# Fitting a minibinder to a pyridoxamine 5'-phosphate oxidase domain

A protein surface that mixes hydrophobic side chains, charged groups and exposed backbone poses a chemical problem: a binder gains by shielding nonpolar atoms from water, but pays for polar groups that it buries without a partner. The site considered here is such a mixture, assembled from helices, loops and strands. It belongs to a pyridoxamine 5'-phosphate oxidase N-terminal domain-containing protein from Candidatus Gottesmanbacteria.

Target sequence: MNTKNKNIIKDILQATPLLSMASITKDGKSWICTAFYAYDDKLKLYFLTPPTTQHSKNLEKNASVAISVFDTHQNPDDKKRGLQIFGACHKAAGNEIEKGLRIYGKRFVDFGKKILSPEDIEKSKMHSRFYVVVPQKIKIFDELVFGEEIWVTVVI

Starting minibinder, 66 residues: QFLDFDSKNSKNADDFTLEDVKDFFDSGGTRDELYKEIKDAHKDGKISEEDQKYLFLLVFFYLNNQ

In silico complex, binder last:
Amino acid sequence: MNTKNKNIIKDILQATPLLSMASITKDGKSWICTAFYAYDDKLKLYFLTPPTTQHSKNLEKNASVAISVFDTHQNPDDKKRGLQIFGACHKAAGNEIEKGLRIYGKRFVDFGKKILSPEDIEKSKMHSRFYVVVPQKIKIFDELVFGEEIWVTVVI
Amino acid sequence: QFLDFDSKNSKNADDFTLEDVKDFFDSGGTRDELYKEIKDAHKDGKISEEDQKYLFLLVFFYLNNQ
């Protein structure tokens, strides 16, 4: 992937901290959820969700996901900007948890605010765990850069 | 001691892991000692506010993923 396209992707990811993720149910049907996320230099996405949710159970059977990242305040006549990301999602393990903590905590200043005291750590419980999206393909929509109604596809 | 940068041959908090937290507790360290050490290191200017947050989150996740 060239540096220009990677920088455009990062600019969009930085500007828009919510993702919508499509997953596949055990019956082969679509499912959708939303989450706040952080990203790393390899464009992996890290988000928190409980393992007991339907979308987490979907991922246990089928890791294939599609993700949309875009600014919801765009108007139809504006030069549009957004990402469609295709890849796999898995529950974080090993050093992925530490990486998730570092980048997610850095991105969201208020994340973990209630657990930063000794008293709150003992009383607090967290049902969410990190999940990691490994991108395989990214479609970039950036009309200011690529022209009107043009999607640029990047393979990871 | 949890924050032993010399022993880890380390220059920042990023090199401390969930395994380091586990090793501290396994060696008989207490939660209060660990929390105080992180807080004092920040107070003394040895780690940044961001490093302190990371280390507190690391301890929290260890305790919740037992």

All structures and binding outcomes here are predicted by computation, and none is measured. Each round applies one or two swaps to the best design so far and compares the result with that design.

## Round 1: Leu63Gly

The sequence containing Leu63Gly is predicted to bind the target more loosely. Leu63, in the binder's third helix, has no consistent contact with the target, yet the glycine variant cannot be placed with confidence. Lost contacts do not explain this; flexible glycine may instead destabilize the helix. Leucine stays.

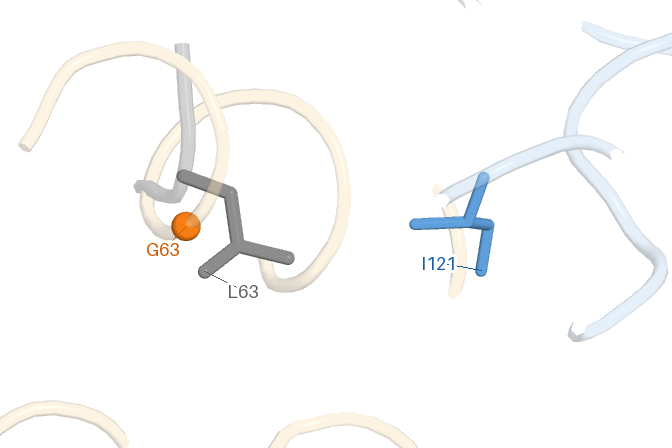
Leu63Gly overlaid on the earlier design's pose near target Ile121, with the old side chain gray, the new one orange and the target blue. Throughout, dashed lines are the polar contacts of just the one model drawn; a bond that most other predictions lack is treated as absent in the text.

## Round 2: Phe60Lys

Predicted affinity after Phe60Lys is reduced. Phe60, also in helix 3, rests against target Ile115, Ser124, Lys125 and Met126, whereas the lysine variant has no reliable binding geometry. A positive charge probably suits neither the nonpolar side chains of this loop nor its lysine. The swap is dropped.

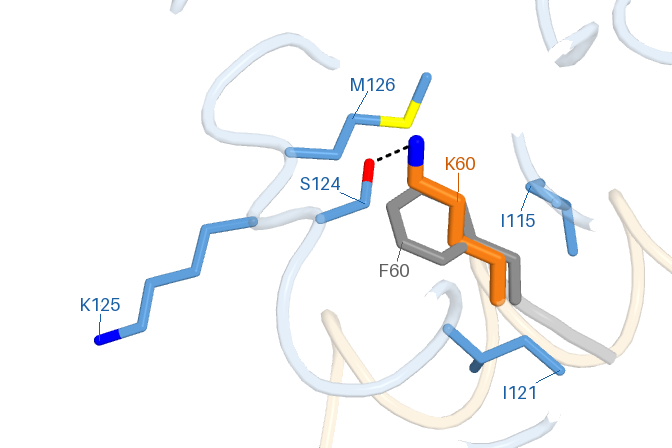
Phe60Lys beside target Ile115, Ser124, Lys125 and Met126.

## Round 3: Phe61Met

When Phe61Met is introduced, modelled binding declines sharply. Phe61 reaches from helix 3 into a hydrophobic pocket formed by target Leu48, Leu101, Met126 and Phe130. With methionine, no convincing complex emerges. Nonpolar character alone seems insufficient, perhaps because a flexible chain cannot fill the pocket as a flat ring does. The starting design stands.

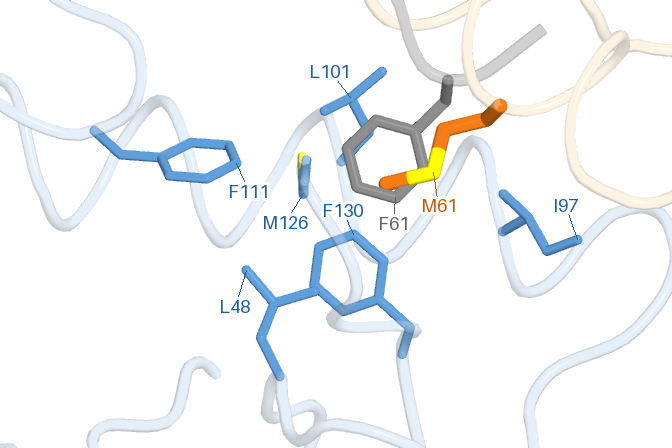
Phe61Met among target Leu48, Leu101, Met126 and Phe130.

## Round 4: Phe61Tyr and Asn64Ser

If Phe61Tyr and Asn64Ser are tested together, they are expected to come out ahead of the best design so far. Tyr61 keeps a ring against target Leu101, Met126 and Phe130, trades target Leu48 for Ile97 and Arg129, and adds a hydrogen bond to the Phe130 backbone. A turn along helix 3, Ser64 preserves asparagine's hydrogen bonds with target Met126 and Arg129 and also packs against Met126. Binder Leu18 loses its packing against target Glu98.

Satisfying a backbone polar group within the pocket is a plausible source of the gain, but neither swap is isolated. Both are carried forward.

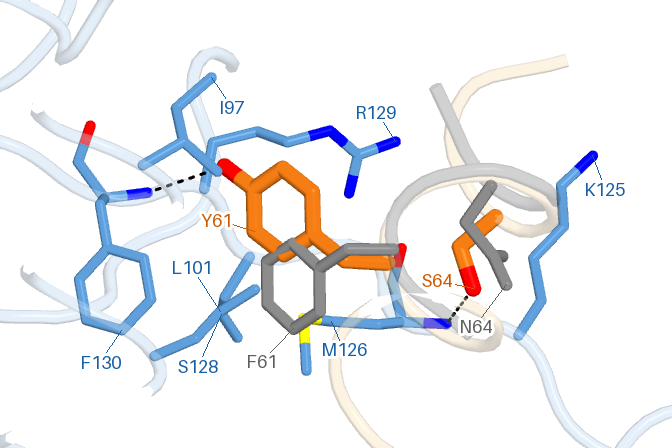
Phe61Tyr and Asn64Ser with target Ile97, Leu101, Met126, Arg129 and Phe130.

## Round 5: Tyr54Trp

If Tyr54Trp is applied, binding is predicted to go down. Tyr54, in helix 3, lies across Glu98, Leu101 and Arg102 of a target helix. Tryptophan keeps these neighbors and adds a hydrogen bond to the Glu98 backbone, so the contacts do not explain the decline. The larger ring may fit awkwardly between the helices. Tyrosine is retained.

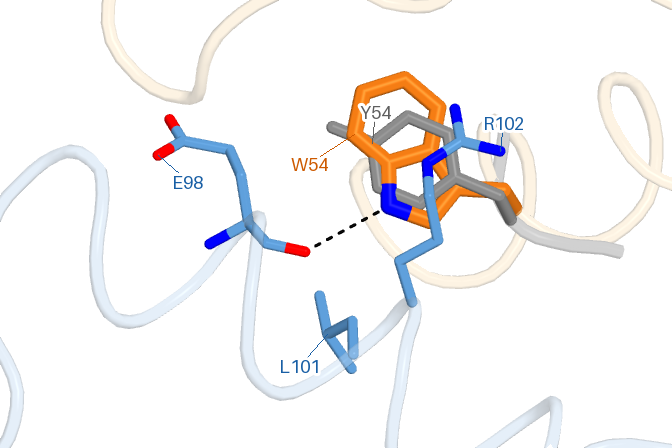
Tyr54Trp against target Glu98, Leu101 and Arg102.

## Round 6: Leu57Thr

The sequence containing Leu57Thr binds with about the same predicted tightness. Either side chain reaches from helix 3 to target Phe111 and Ile115. Threonine is smaller and more polar, but its methyl group may preserve enough nonpolar contact. With no clear gain, Leu57 stays.

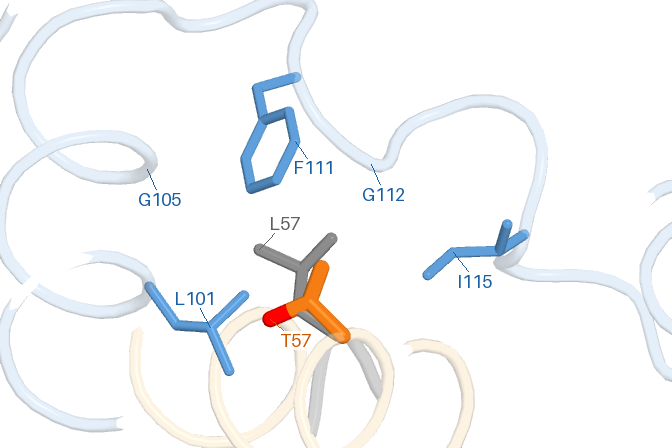
Leu57Thr near target Leu101, Phe111 and Ile115.

## Round 7: Arg31Leu

Computed affinity after Arg31Leu is improved. Arg31, in helix 2, forms a salt bridge with target Glu122. Leucine gives this up and packs against target Pro118, Ile121 and Glu122. Exposed salt bridges often contribute little because water competes for both charges, so covering nonpolar surface may be worth more here. Leu31 joins the best design so far.

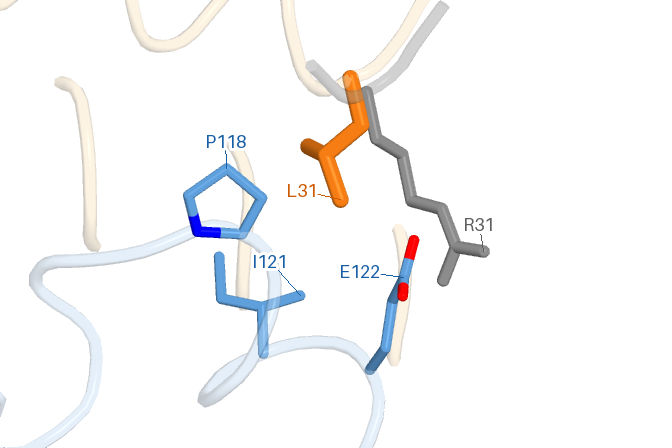
Arg31Leu beside target Pro118, Ile121 and Glu122.

## Round 8: Phe56Tyr and Tyr61Trp

When Phe56Tyr and Tyr61Trp are introduced into helix 3, predicted binding holds steady. Either ring at position 56 meets target Leu116. Trp61 keeps tyrosine's pocket contacts and reaches target Leu48, but loses the hydrogen bond to the target Phe130 backbone. Binder Leu18, Leu57 and Leu63 gain packing as well. Extra burial may offset the lost bond, and neither swap is adopted.

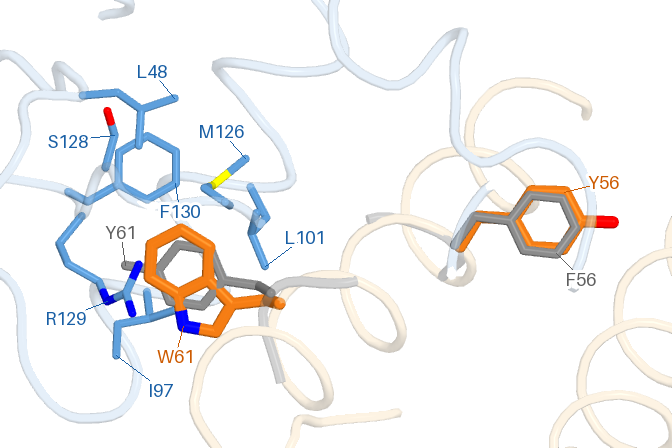
The Tyr61Trp and Phe56Tyr variant with target Leu48, Ile97, Leu101, Met126 and Phe130.

## Round 9: Tyr54Phe

If Tyr54Phe is tested, it is expected to finish level with the best design so far. Phenylalanine covers target Glu98, Leu101 and Arg102 just as tyrosine does, suggesting that the ring supplies the useful contact and the hydroxyl adds little. The design is left as it is.

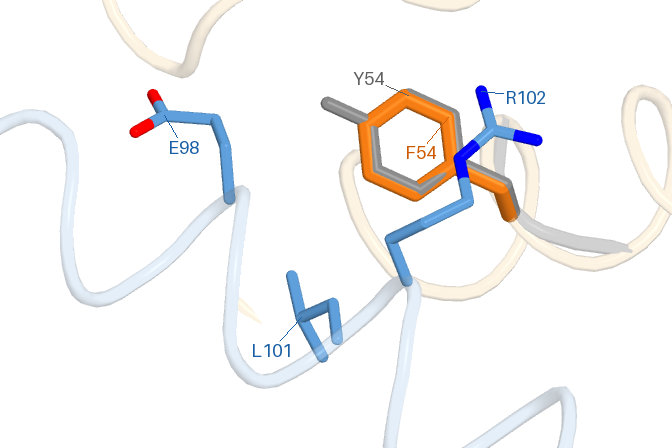
Tyr54Phe against target Glu98, Leu101 and Arg102.

## Round 10: Lys39Trp and Leu58Trp

If Lys39Trp and Leu58Trp are applied, binding is predicted to fall steeply. In helix 2, Lys39 grazes target Leu116, while Trp39 finds no lasting partner. In helix 3, Leu58 only brushes target Glu98 and Leu101, and Trp58 packs against both.

Nearby, binder Lys53 loses its packing on target Gly105 and its hydrogen bond to the target Phe108 backbone. Binder Tyr54 leaves target Glu98 and bonds to the backbone of target Arg102. Bulk at position 58 may displace helix 3, although either swap could contribute. Both are discarded.

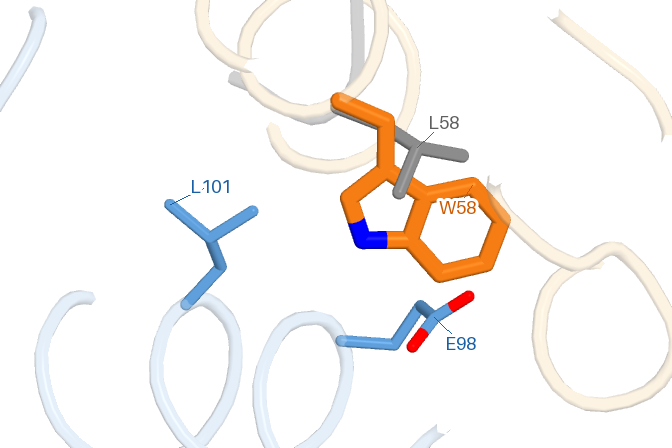
Leu58Trp beside target Glu98 and Leu101.

## Round 11: Leu18Tyr and Phe60Leu

The sequence containing Leu18Tyr and Phe60Leu is modelled as binding about as tightly as before. In helix 1, Tyr18 keeps leucine's contact with target Ile97 and its backbone hydrogen bond to target Glu98. Leu60 retains target Ser124 and Met126 but exchanges Ile115 and Lys125 for Ile121. Binder Leu57 gains target Gly112, while binder Lys53 loses its bond to target Phe108. Position 60 apparently tolerates a smaller hydrophobe, but neither swap is kept.

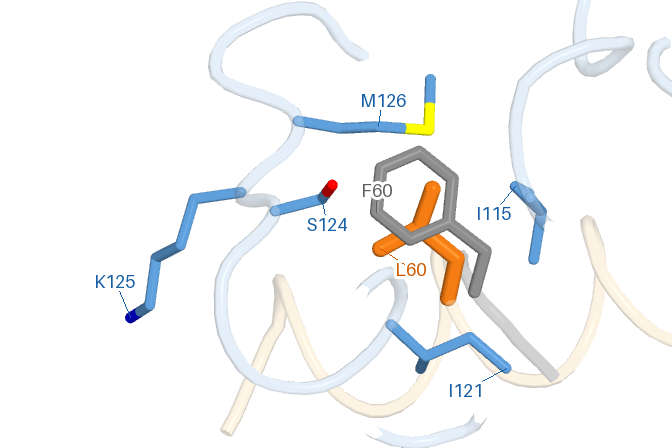
Phe60Leu among target Ile115, Ile121, Ser124, Lys125 and Met126.

## Round 12: Tyr54Lys and Leu58Ile

Predicted affinity after Tyr54Lys and Leu58Ile is greatly reduced, and no trustworthy bound arrangement is found. Lys54 replaces the ring that covers target Leu101 and would bring a positive charge near target Arg102. Ile58 puts a beta-branched residue, less favorable in helices, where leucine makes only light contact. Either could be responsible, and both are dropped.

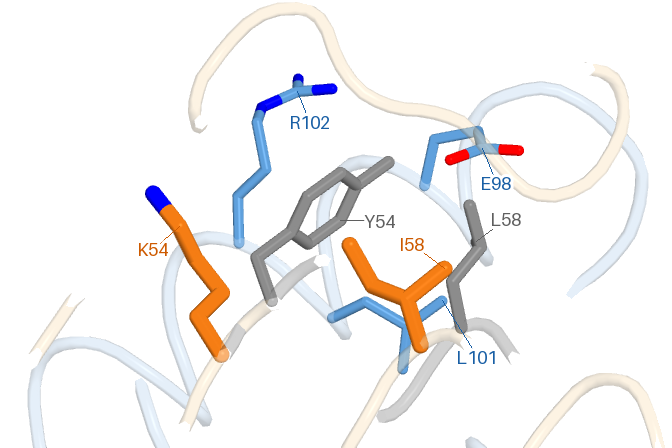
Tyr54Lys and Leu58Ile near target Glu98, Leu101 and Arg102.

## Round 13: Thr17Phe and Tyr54Gly

When Thr17Phe and Tyr54Gly are introduced, computed binding declines severely. Phe17, in a binder loop, meets target Glu98 as threonine does. Gly54 loses all of tyrosine's packing, and binder Lys53 loses its packing on target Gly105 and its bond to target Phe108. The missing ring and a more flexible helix are the likelier causes, though the swaps are not separated. Neither goes forward.

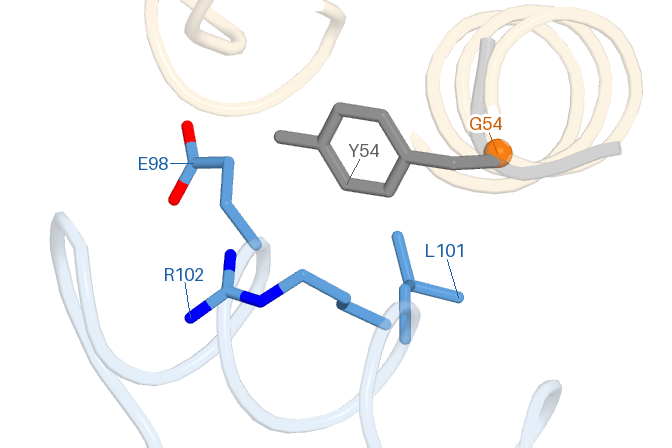
Tyr54Gly opposite target Glu98, Leu101 and Arg102.

## Round 14: Leu18Asn and Leu58Tyr

If Leu18Asn and Leu58Tyr are tested, they are expected to come out far behind the best design so far. Asn18 scarcely reaches target Ile97 and Glu98, losing leucine's packing and backbone hydrogen bond. Tyr58 now presses against these residues and target Leu101. Contacts shift at binder Thr17, Tyr54 and Leu57, and binder Lys53 suffers the same losses as in round 10. A ring at position 58 may again act as a wedge, possibly compounded by polar Asn18. Both leucines stay.

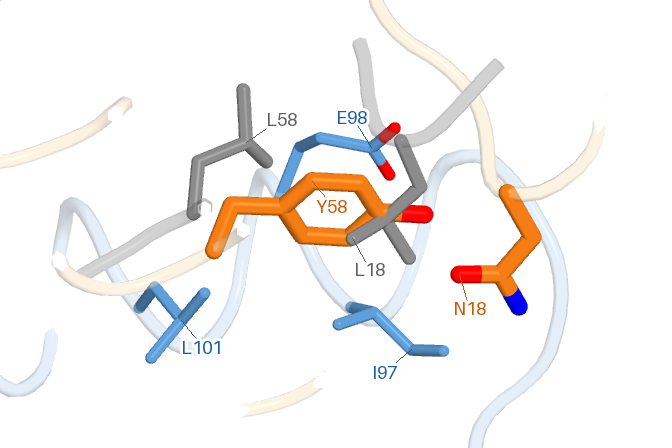
Leu58Tyr and Leu18Asn with target Ile97, Glu98 and Leu101.

## Round 15: Leu31Met and Asp51Glu

If Leu31Met and Asp51Glu are applied, binding is predicted to stay flat. Met31 covers target Pro118, Ile121 and Glu122 as leucine does. In helix 3, Glu51 loses aspartate's salt bridge to target Arg102, while binder Asp14 gains a backbone hydrogen bond to that arginine and binder Phe56 reaches target Ile115. The bridge seems dispensable or compensated. Neither swap is retained.

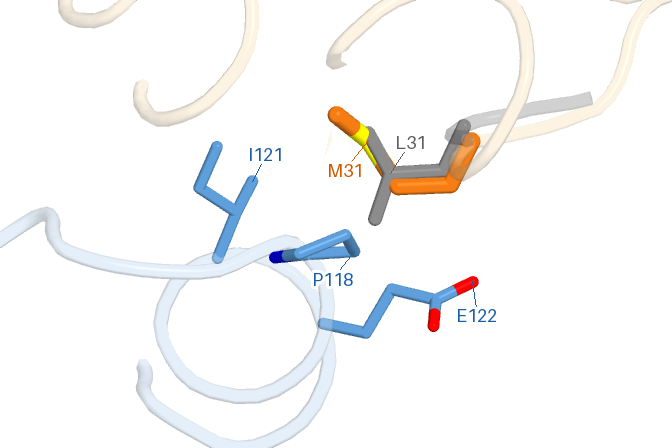
Leu31Met beside target Pro118, Ile121 and Glu122.

## Round 16: Leu63Gln and Asn65Ser

The sequence containing Leu63Gln and Asn65Ser binds with essentially unchanged tightness in the prediction. Near the end of helix 3, Gln63 packs against target Ile121, which leucine only skims. Ser65 loses asparagine's hydrogen bond to target Arg129. These changes may be minor or may cancel, and neither is kept. Tolerance of helix-friendly glutamine fits the idea that glycine at position 63 disturbs the backbone.

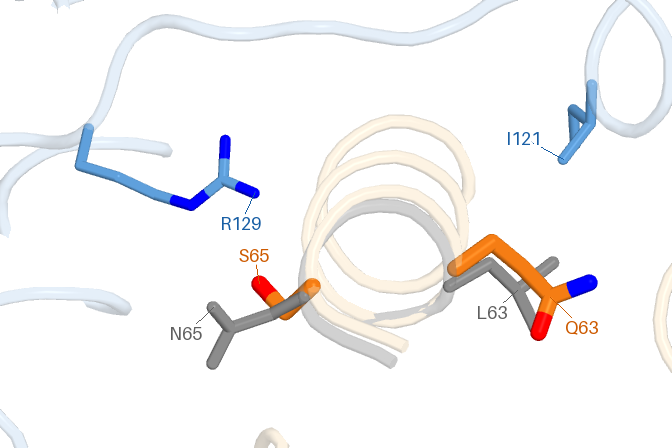
Leu63Gln and Asn65Ser near target Ile121 and Arg129.

## Round 17: Leu58His

Modelled affinity after Leu58His is much reduced. Histidine makes fuller contact than leucine with target Glu98 and Leu101, while binder Tyr54 loses its packing on that glutamate. New contacts elsewhere, including a salt bridge from binder Glu50 to target Arg102, do not compensate. This single swap isolates position 58, where a rigid, partly polar ring probably disturbs the fit of neighboring residues. Leu58 remains.

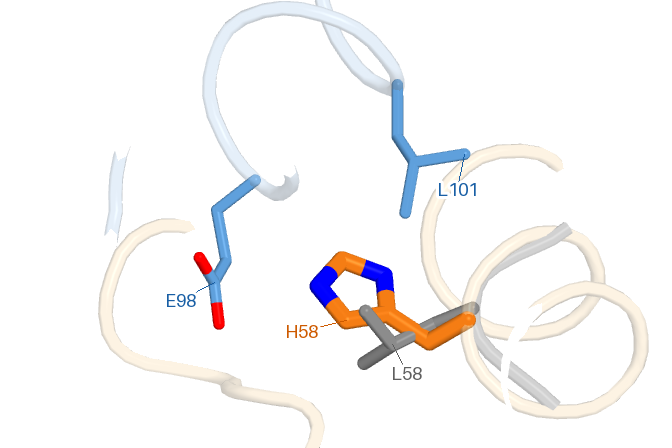
Leu58His beside target Glu98 and Leu101.

## Round 18: Glu50Tyr and Phe60Met

When Glu50Tyr and Phe60Met are introduced into helix 3, predicted binding hardly moves. Tyr50 keeps glutamate's contact with target Lys106 and adds packing against target Arg102 and a hydrogen bond to its backbone. Met60 holds target Ile115, Ser124 and Met126 but loses Lys125, and binder Phe56 gains target Ile115. Position 60 again appears to accept a nonaromatic hydrophobe. The pair is not adopted.

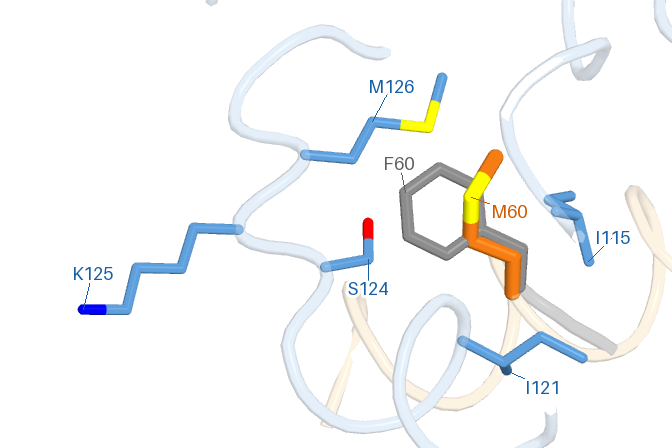
Phe60Met among target Ile115, Ser124, Lys125 and Met126.

## Round 19: Tyr54Phe and Asn65Leu

If Tyr54Phe and Asn65Leu are tested, they are expected to come out ahead of the best design so far. Phe54 preserves the packing on target Glu98, Leu101 and Arg102. Leu65 replaces a hydrogen bond to target Arg129 with packing against it. Because Tyr54Phe alone is neutral in round 9, the gain points to Asn65Leu, by itself or in combination. Leucine may cover the arginine's nonpolar stem and also stabilize the helix. Both swaps are kept.

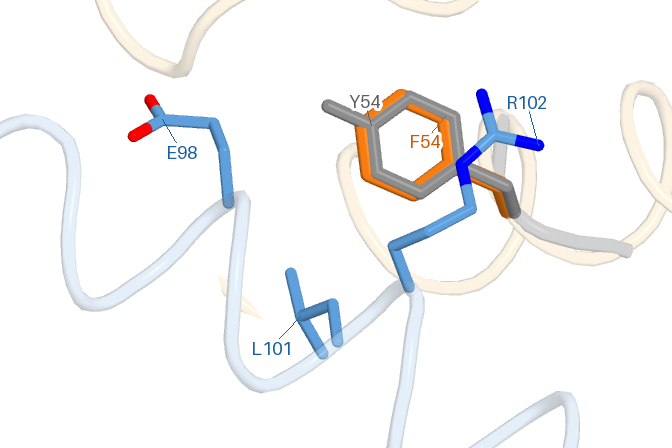
Tyr54Phe with target Glu98, Leu101 and Arg102.

## What the target asks of a binder

The best design overall carries Arg31Leu, Tyr54Phe, Phe61Tyr, Asn64Ser and Asn65Leu. It is predicted to bind far better than the starting design, and its interface is modelled with confidence.

Final sequence: QFLDFDSKNSKNADDFTLEDVKDFFDSGGTLDELYKEIKDAHKDGKISEEDQKFLFLLVFYYLSLQ

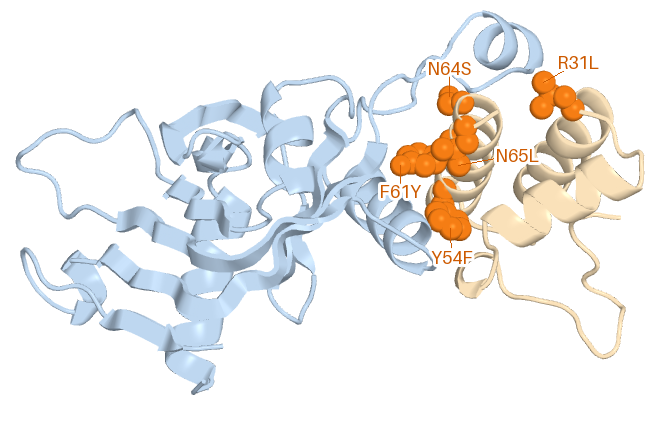
The whole final complex, with the target pale blue, the binder pale orange and side chains that differ from the start as orange spheres.

The predictions favor an interface carried by helix 3. Position 61 suits an aromatic ring in the pocket around target Leu101, Met126 and Phe130, where tyrosine can also bond to the backbone. Position 54 favors phenylalanine or tyrosine, while position 60 accepts phenylalanine and, in paired swaps, leucine or methionine. Binder Lys53, which is never varied, and Ser64 add hydrogen bonds to the backbone of target loops.

Around this core, the predictions favor nonpolar packing at position 31 and probably at position 65, even beside charged target residues. They disfavor glycine in helix 3, lysine at 60 and probably at 54, methionine at 61 and tryptophan at 54. At position 58 they favor keeping leucine, since every variant with a ring there makes more local contact yet is predicted to bind much more weakly.